# Antibody variants against a PemK/MazF family toxin

The target is a type II toxin-antitoxin system PemK/MazF family toxin from Actinomycetes.

Target sequence: MSRGDGRSHAWLPRKKGEPGEPFLPKIGELYLVSTIIYGYDPAADRPAVVITVPSNPAARSPIQIVTRTSKYVPGVAHPADLSLKCDRDGVFSDLKSVEQQLWRPQNVEYIGTLPDPYLSDVLRRFS

Starting Fv, with heavy (HC) and light (LC) chains each numbered sequentially: VH: EVQLLESGGGLVQPGGSLRLSCAASGFTVEDFFMSWVRQAPGKGLEWVSSIRQDPDDTYYADSVKGRFTISRDNSKNTLYLQMNSLRAEDTAVYYCARIPLVATRDPGNQTVWGQGTTVTVSS VL: QAVLTQPASLSASPGASASLTCTLRSGIDVDDSSIYWYQQKPGSPPQYLLRYDSDSLKQQGSGVPSRFSGSKDASANAGILLISGLQSEDEADYYCMILYSNRLVFGGGTKLTVL

The predicted pose of the binder on its target:
């Protein structure tokens, strides 16, 4: 069945609970995300914090994330935290939008929840 | 158990065509970045083509663009490589590979290779 | 101007360690790369060994012994496959790979000989 967006329906609909079903994260959750899904080269796995989630899944609004880098750039500084797979000091620096259909267990891995004050600082800066 | 099984290789004359198939079992092919990789006799691995989860997102090595077409049939859980206008330099073992986008803790979410199918392009 | 460069061959003694390098070309930072490693024995398909981005962001292939490990040498702009406690069955070709521009980019491979 077409998803009604006028584009390819490459992602076949799945029933709730089937393997590979898209899911919605919660604001403040930190995920490991491949940078290939938003076009960065080369591909790398990077932590990203969820800052916007659609209240209605049928709305097809994207999930917004802020990606974390160890590069020296403007953003919200975040110290190393091995419990969140963050080996080095880093910065939450780039707002990205990810289509809901790409938010699948095969494409992202939950790694934790970003604690305050870092989550509050990210929300203030990027919302 | 995760498996990839290639078929469709054979001997073909230059200018000919072949269609390779890669039947997947133990996982859903549309969930992964799927690729064809070839290896000429005595040579290294050479990427040929990939298809992302969106089947319109296809990518080709410069050496095969316009001649090869990657596709998949989700109802048959099978990846295809249509090879047209074959040349002697296309002679190789052709592998399909499943490439996960992210390194997850799930051991079932790893790179998987098929056994390969041999294509020989010779007069 | 190869994207990934590997030495063509490397020899090491049984019981020793081998460091196999995968050097990225200028303009591609190894610290921005997730590096995949594959082993291939004669007459066989490649086999996944591991994927390394950092010590917290890595994956060992199923059944791959822990004596195989990944690392990076940022000063050399290179990924490293370390094989410790070399055994005769480690004699094989080893390929590194990255995903770049939605392409799989392989190194040329290193033939490891265990003597």

All structures and binding outcomes here are computed; none comes from a measurement.

## HC CDR3 and LC CDR1 and CDR2

HC p.Ala103Arg + LC p.Asp29Trp is predicted to impair binding severely. In the starting design, the HC Ala103 backbone hydrogen-bonds to target Asp45, and LC Asp29 forms a salt bridge with target Lys71. The variant cannot be placed reliably, so crowding by the larger side chains is only a possible explanation.

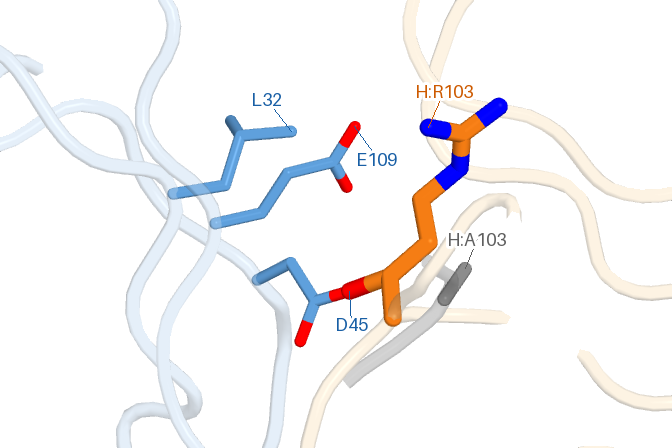
HC p.Ala103Arg is shown with target Leu32, Asp45 and Glu109, with the old side chain gray, the new one orange and the target blue. Dashes in these pictures mark polar contacts in a single prediction; the text follows the consensus of the predictions, so the two can differ.

LC p.Asp53Asn + LC p.Leu57Arg ranks higher and becomes the current lead. LC Asn53 keeps the hydrogen bond to the target Asp45 backbone but gives up the salt bridge with target Arg46, which now pairs with LC Asp32. Like leucine, LC Arg57 lies against target Leu32 and Lys85. It also reaches target Pro47, hydrogen-bonds to the Asp45 and Lys85 backbones, and pairs with Asp87. A long side chain with a positive tip plausibly suits this acid-flanked patch, though neither mutation is tested alone.

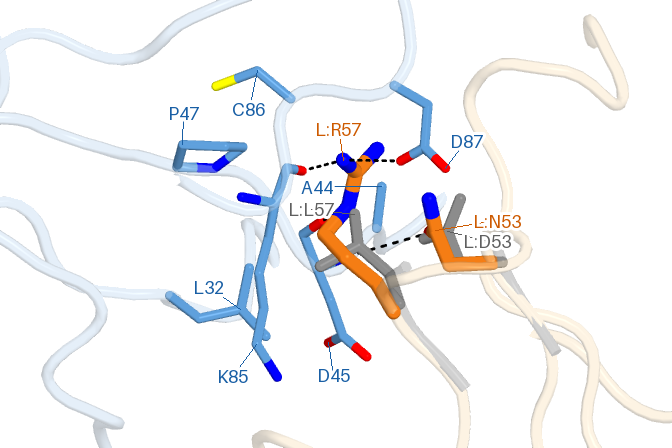
LC p.Leu57Arg + LC p.Asp53Asn is shown with target Leu32, Asp45, Pro47, Lys85 and Asp87.

## HC CDR1 and CDR2 and the LC loops

Predicted affinity decreases with HC p.Gln53Ile + LC p.Asp29Trp + LC p.Tyr100Trp. HC Gln53 rests against target Trp11 and hydrogen-bonds to Asn107, whereas nonpolar isoleucine only grazes the target. LC Trp29 loses the salt bridge to target Lys71 and finds no lasting replacement. LC Trp100 covers target Asp41 and Pro42 as tyrosine does, so the lost polar contacts may explain the decline.

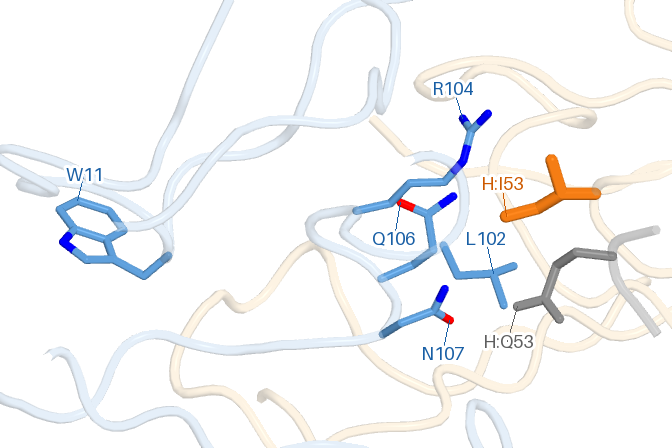
HC p.Gln53Ile is shown with target Trp11, Arg104 and Asn107.

LC p.Asp31Asn + LC p.Ser54Arg is computed to be strongly unfavorable. In the current lead, LC Asp31 pairs with target Arg88, and LC Ser54 hydrogen-bonds to target Asp87. Asparagine removes the pairing charge, and arginine may be too long for the serine's place, but no dependable structure emerges to check this.

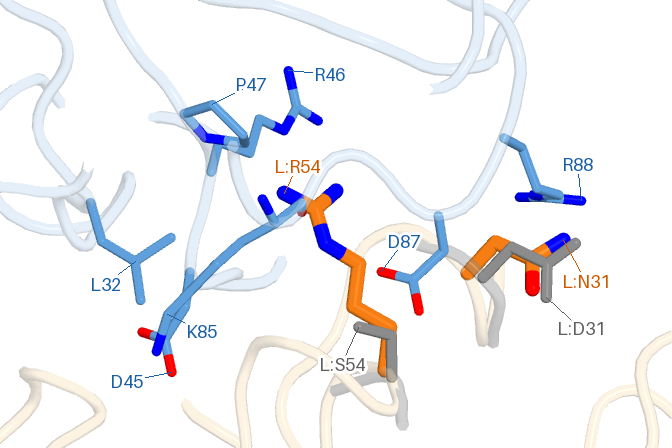
LC p.Ser54Arg + LC p.Asp31Asn is overlaid on the current lead's pose, with target Arg46, Asp87 and Arg88.

LC p.Asp29Tyr + LC p.Asp32Leu ranks far lower. Both aspartates pair with target Lys71, and LC Asp32 also with target Arg46. The variant's binding mode is uncertain, but neutral replacements presumably leave this basic patch short of partners.

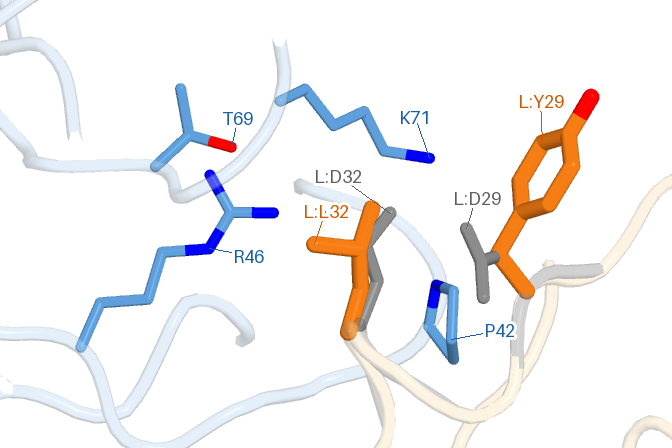
LC p.Asp32Leu + LC p.Asp29Tyr is overlaid on the current lead's pose, with target Arg46 and Lys71.

With HC p.Phe33Arg + LC p.Tyr100Phe, predicted affinity decreases sharply. HC Phe33 has no persistent target contact, while LC Tyr100 lies against target Asp41 and Pro42. The variant adds a charge and removes a hydroxyl. It yields no reliable complex, and the old contacts do not explain the loss.

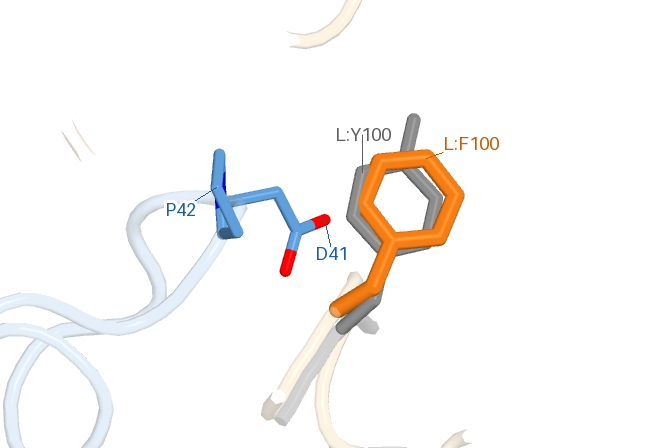
LC p.Tyr100Phe is overlaid on the current lead's pose, with target Asp41 and Pro42.

HC p.Leu101Gln + LC p.Asp32Trp + LC p.Tyr100Arg is predicted to impair binding greatly. HC Gln101 preserves the contacts with target Ser34 and Ile36. LC Trp32 lies against target Arg46, Thr69 and Lys71 but cannot make the aspartate's salt bridges. LC Arg100 touches target Pro42 and loses Asp41, despite their opposite charges. Bulk may be a poor substitute for charge pairing at LC position 32, although any of the mutations could contribute.

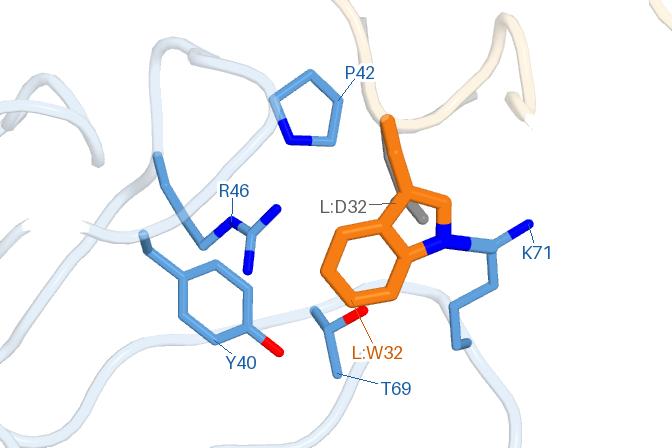
LC p.Asp32Trp is shown with target Arg46, Thr69 and Lys71.

HC p.Gln53Asp + LC p.Asn53Leu + LC p.Tyr100Leu ranks far below the current lead. It removes the HC amide that hydrogen-bonds to target Asn107, the LC amide at the target Asp45 backbone, and the ring over target Asp41 and Pro42. The model is too uncertain to show what the replacements do.

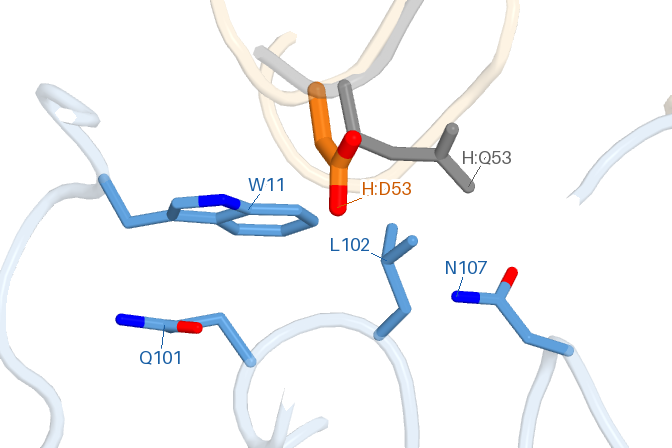
HC p.Gln53Asp is overlaid on the current lead's pose, with target Trp11 and Asn107.

## The surfaces around target Gln106 and Asp45

Predicted affinity increases with HC p.Phe33Tyr + HC p.Pro100Trp + HC p.Thr104Ser, and all three mutations are carried forward. HC positions 33 and 100 previously made no lasting target contact. Now the HC Tyr33 backbone hydrogen-bonds to target Gln106, while HC Trp100 lies against target Pro105 and Gln106 and bonds to the Pro105 backbone. HC Ser104 exchanges packing against target Glu109 for a hydrogen bond.

HC Leu101 and Val102 also gain backbone bonds to target Gln106, while HC Gln53 loses its bond to target Asn107. Replacing the rigid proline may help the loop settle, but the credit belongs to the set.

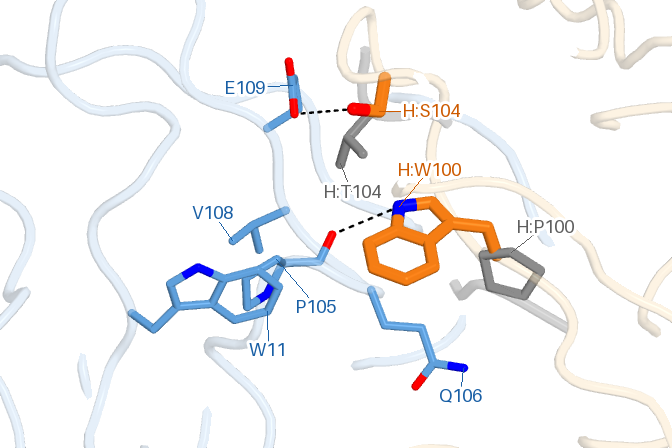
HC p.Thr104Ser + HC p.Pro100Trp is shown with target Pro105, Gln106 and Glu109.

LC p.Asn53Arg + LC p.Arg57Ser + LC p.Tyr100Asn is computed to be highly unfavorable. LC Arg53 gains a salt bridge to target Asp45, and LC Asn100 still touches target Asp41 and Pro42. However, LC Ser57 offers only hydrogen bonding to target Asp45 in place of arginine's broad network. The pose shifts, and LC Ser54 loses its bond to target Asp87. The new salt bridge apparently cannot compensate.

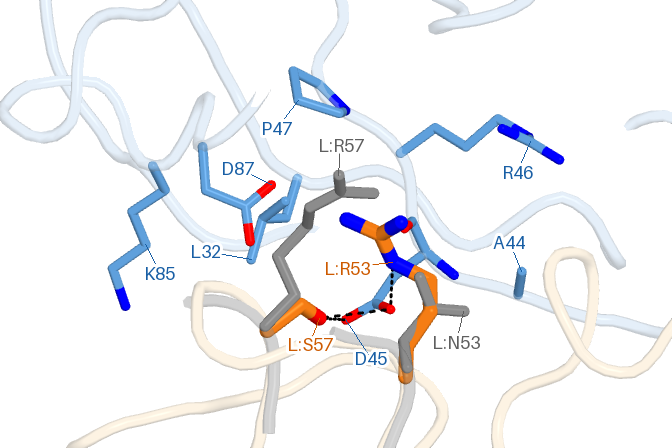
LC p.Arg57Ser + LC p.Asn53Arg is shown with target Asp45, Lys85 and Asp87.

HC p.Ala103Lys + LC p.Ser34Tyr + LC p.Ile98Trp ranks much lower. HC Ala103 and LC Ser34 both hydrogen-bond to target Asp45, the serine also pairs with the target Ala43 backbone, and LC Ile98 just brushes target Pro42. Every replacement is larger, which suggests crowding, though no trustworthy pose is available.

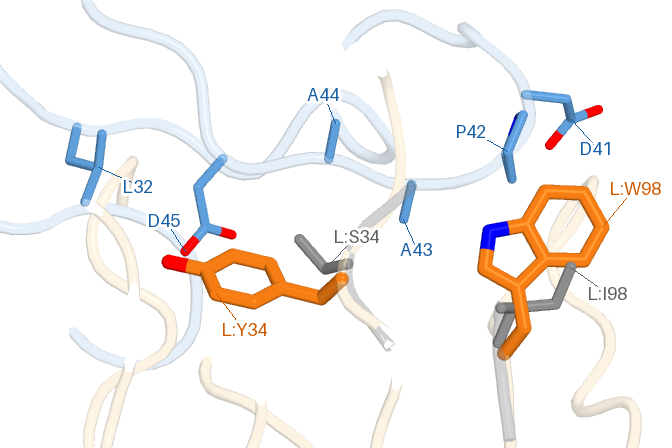
LC p.Ser34Tyr + LC p.Ile98Trp is overlaid on the current lead's pose, with target Pro42, Ala43 and Asp45.

Predicted affinity decreases steeply for HC p.Arg52Met + HC p.Arg105Glu + LC p.Arg57Glu. HC Arg52 only skims the target, but HC Arg105 pairs with target Glu109, and LC Arg57 with target Asp87. The variant's placement is unresolved; the charge reversals probably set acid against acid.

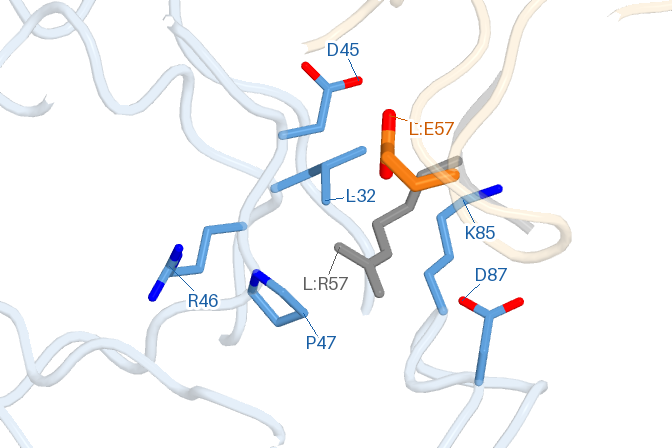
LC p.Arg57Glu is overlaid on the current lead's pose, with target Asp45, Lys85 and Asp87.

HC p.Ala103Arg + LC p.Asp32Tyr is predicted to impair binding severely. It enlarges the alanine beside target Asp45 and removes the acid paired with target Arg46 and Lys71. No convincing complex results. This agrees with earlier variants at both positions without separating their effects.

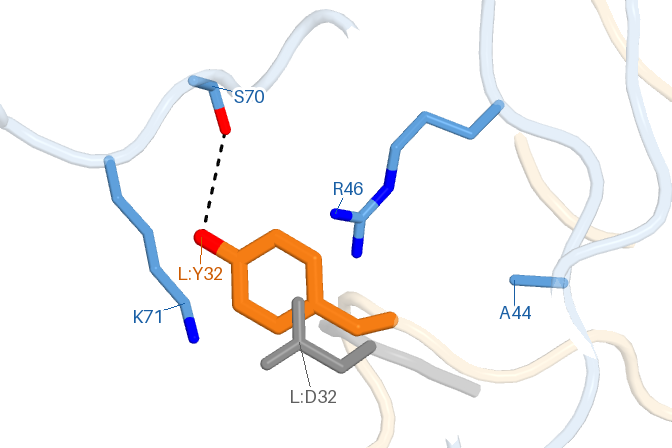
LC p.Asp32Tyr is shown with target Arg46 and Lys71.

## HC CDR3 and the surrounding loops

HC p.Asp106Ser + HC p.Asn109Lys is predicted to improve binding and becomes the current lead. Neither old residue has a persistent target contact, nor does HC Ser106, but HC Lys109 forms a salt bridge with target Glu109. Removing an acid and adding a base plausibly suits that carboxylate. The gain comes despite HC Val102 losing its backbone bond to target Gln106, and HC Asp31 approaching the like-charged target Glu21.

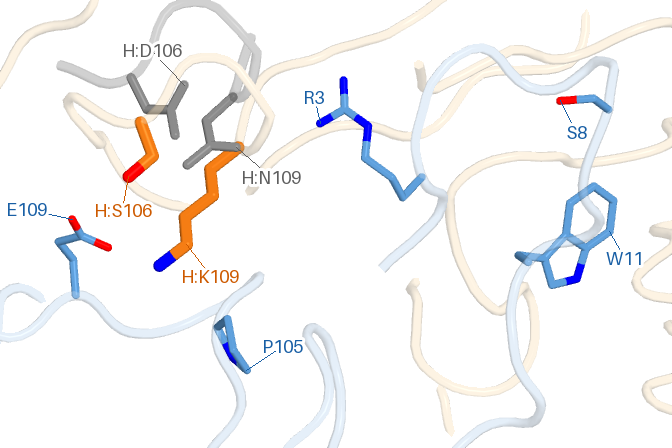
HC p.Asn109Lys + HC p.Asp106Ser is shown with target Trp11, Pro105 and Glu109.

HC p.Trp100Tyr + LC p.Arg57Tyr ranks far lower. HC Tyr100 touches target Gln106 and hydrogen-bonds to the Pro105 backbone, but no longer packs against that proline. Neighboring HC Ile99 and Leu101 lose contacts with target Gln106. LC Tyr57 retains arginine's packing, yet loses the salt bridge to target Asp87 and the bond to the Asp45 backbone. Lost charge pairing, a looser HC loop, or both may be responsible.

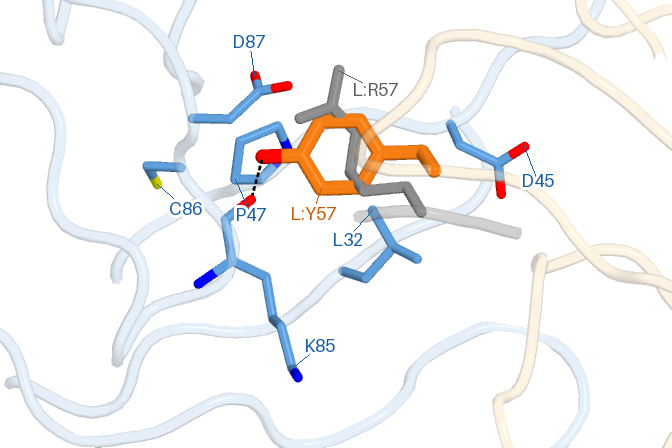
LC p.Arg57Tyr is shown with target Leu32, Asp45, Pro47, Lys85 and Asp87.

HC p.Arg105Lys + LC p.Tyr100Phe leaves predicted affinity about unchanged and is not kept. HC position 105 still holds a positive charge near target Lys85, and LC Phe100 still covers target Asp41 and Pro42. The hydroxyl appears dispensable. This points to HC p.Phe33Arg as the likelier problem in the earlier variant with LC Phe100, although the backgrounds differ.

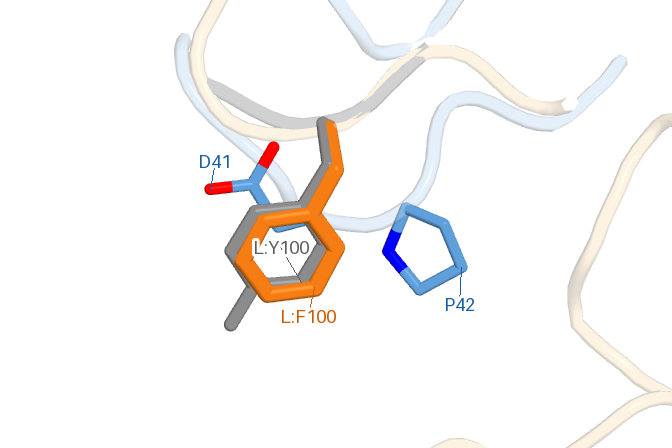
LC p.Tyr100Phe is shown with target Asp41 and Pro42.

HC p.Gly26Ser + LC p.Asp29Ser ranks about level with the current lead, which stays in place. HC position 26 has no lasting target contact in either form. LC Asp29 by now only grazes target Lys71, and serine only grazes target Pro42, so there seems little to lose.

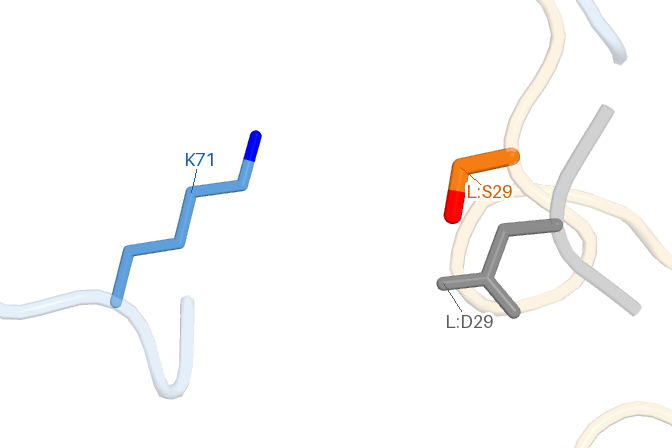
LC p.Asp29Ser is shown with target Lys71.

## The whole interface

The best design ranks far higher than the start and has a confidently predicted interface. It carries HC p.Phe33Tyr + HC p.Pro100Trp + HC p.Thr104Ser + HC p.Asp106Ser + HC p.Asn109Lys + LC p.Asp53Asn + LC p.Leu57Arg.

Final sequence: VH: EVQLLESGGGLVQPGGSLRLSCAASGFTVEDFYMSWVRQAPGKGLEWVSSIRQDPDDTYYADSVKGRFTISRDNSKNTLYLQMNSLRAEDTAVYYCARIWLVASRSPGKQTVWGQGTTVTVSS VL: QAVLTQPASLSASPGASASLTCTLRSGIDVDDSSIYWYQQKPGSPPQYLLRYNSDSRKQQGSGVPSRFSGSKDASANAGILLISGLQSEDEADYYCMILYSNRLVFGGGTKLTVL

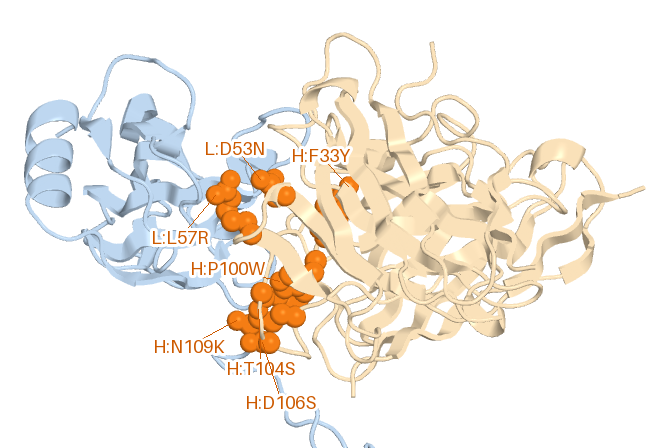
The final complex is shown with the target pale blue, the binder pale orange and side chains that differ from the start as orange spheres.

The predictions favor matching charge patch by patch. On the LC, that means an acid at position 32 for target Arg46 and Lys71. It also means arginine at 57, accompanied by Asn53, to combine packing and backbone hydrogen bonds with a salt bridge to target Asp87. Either tyrosine or phenylalanine at LC position 100 appears to suit target Asp41 and Pro42.

On the HC, they favor Tyr33 and Trp100 near target Pro105 and Gln106, with a small hydroxyl at position 104 and lysine at 109 facing target Glu109. HC Leu101 and Val102 supply nonpolar packing in between.

The predictions argue against enlarging HC Ala103, LC Ser34 or LC Ser54, putting arginine at HC position 33, and removing the charge of LC Asp32 or LC Arg57. Because every variant combines mutations, these preferences are better supported as sets than as single substitutions.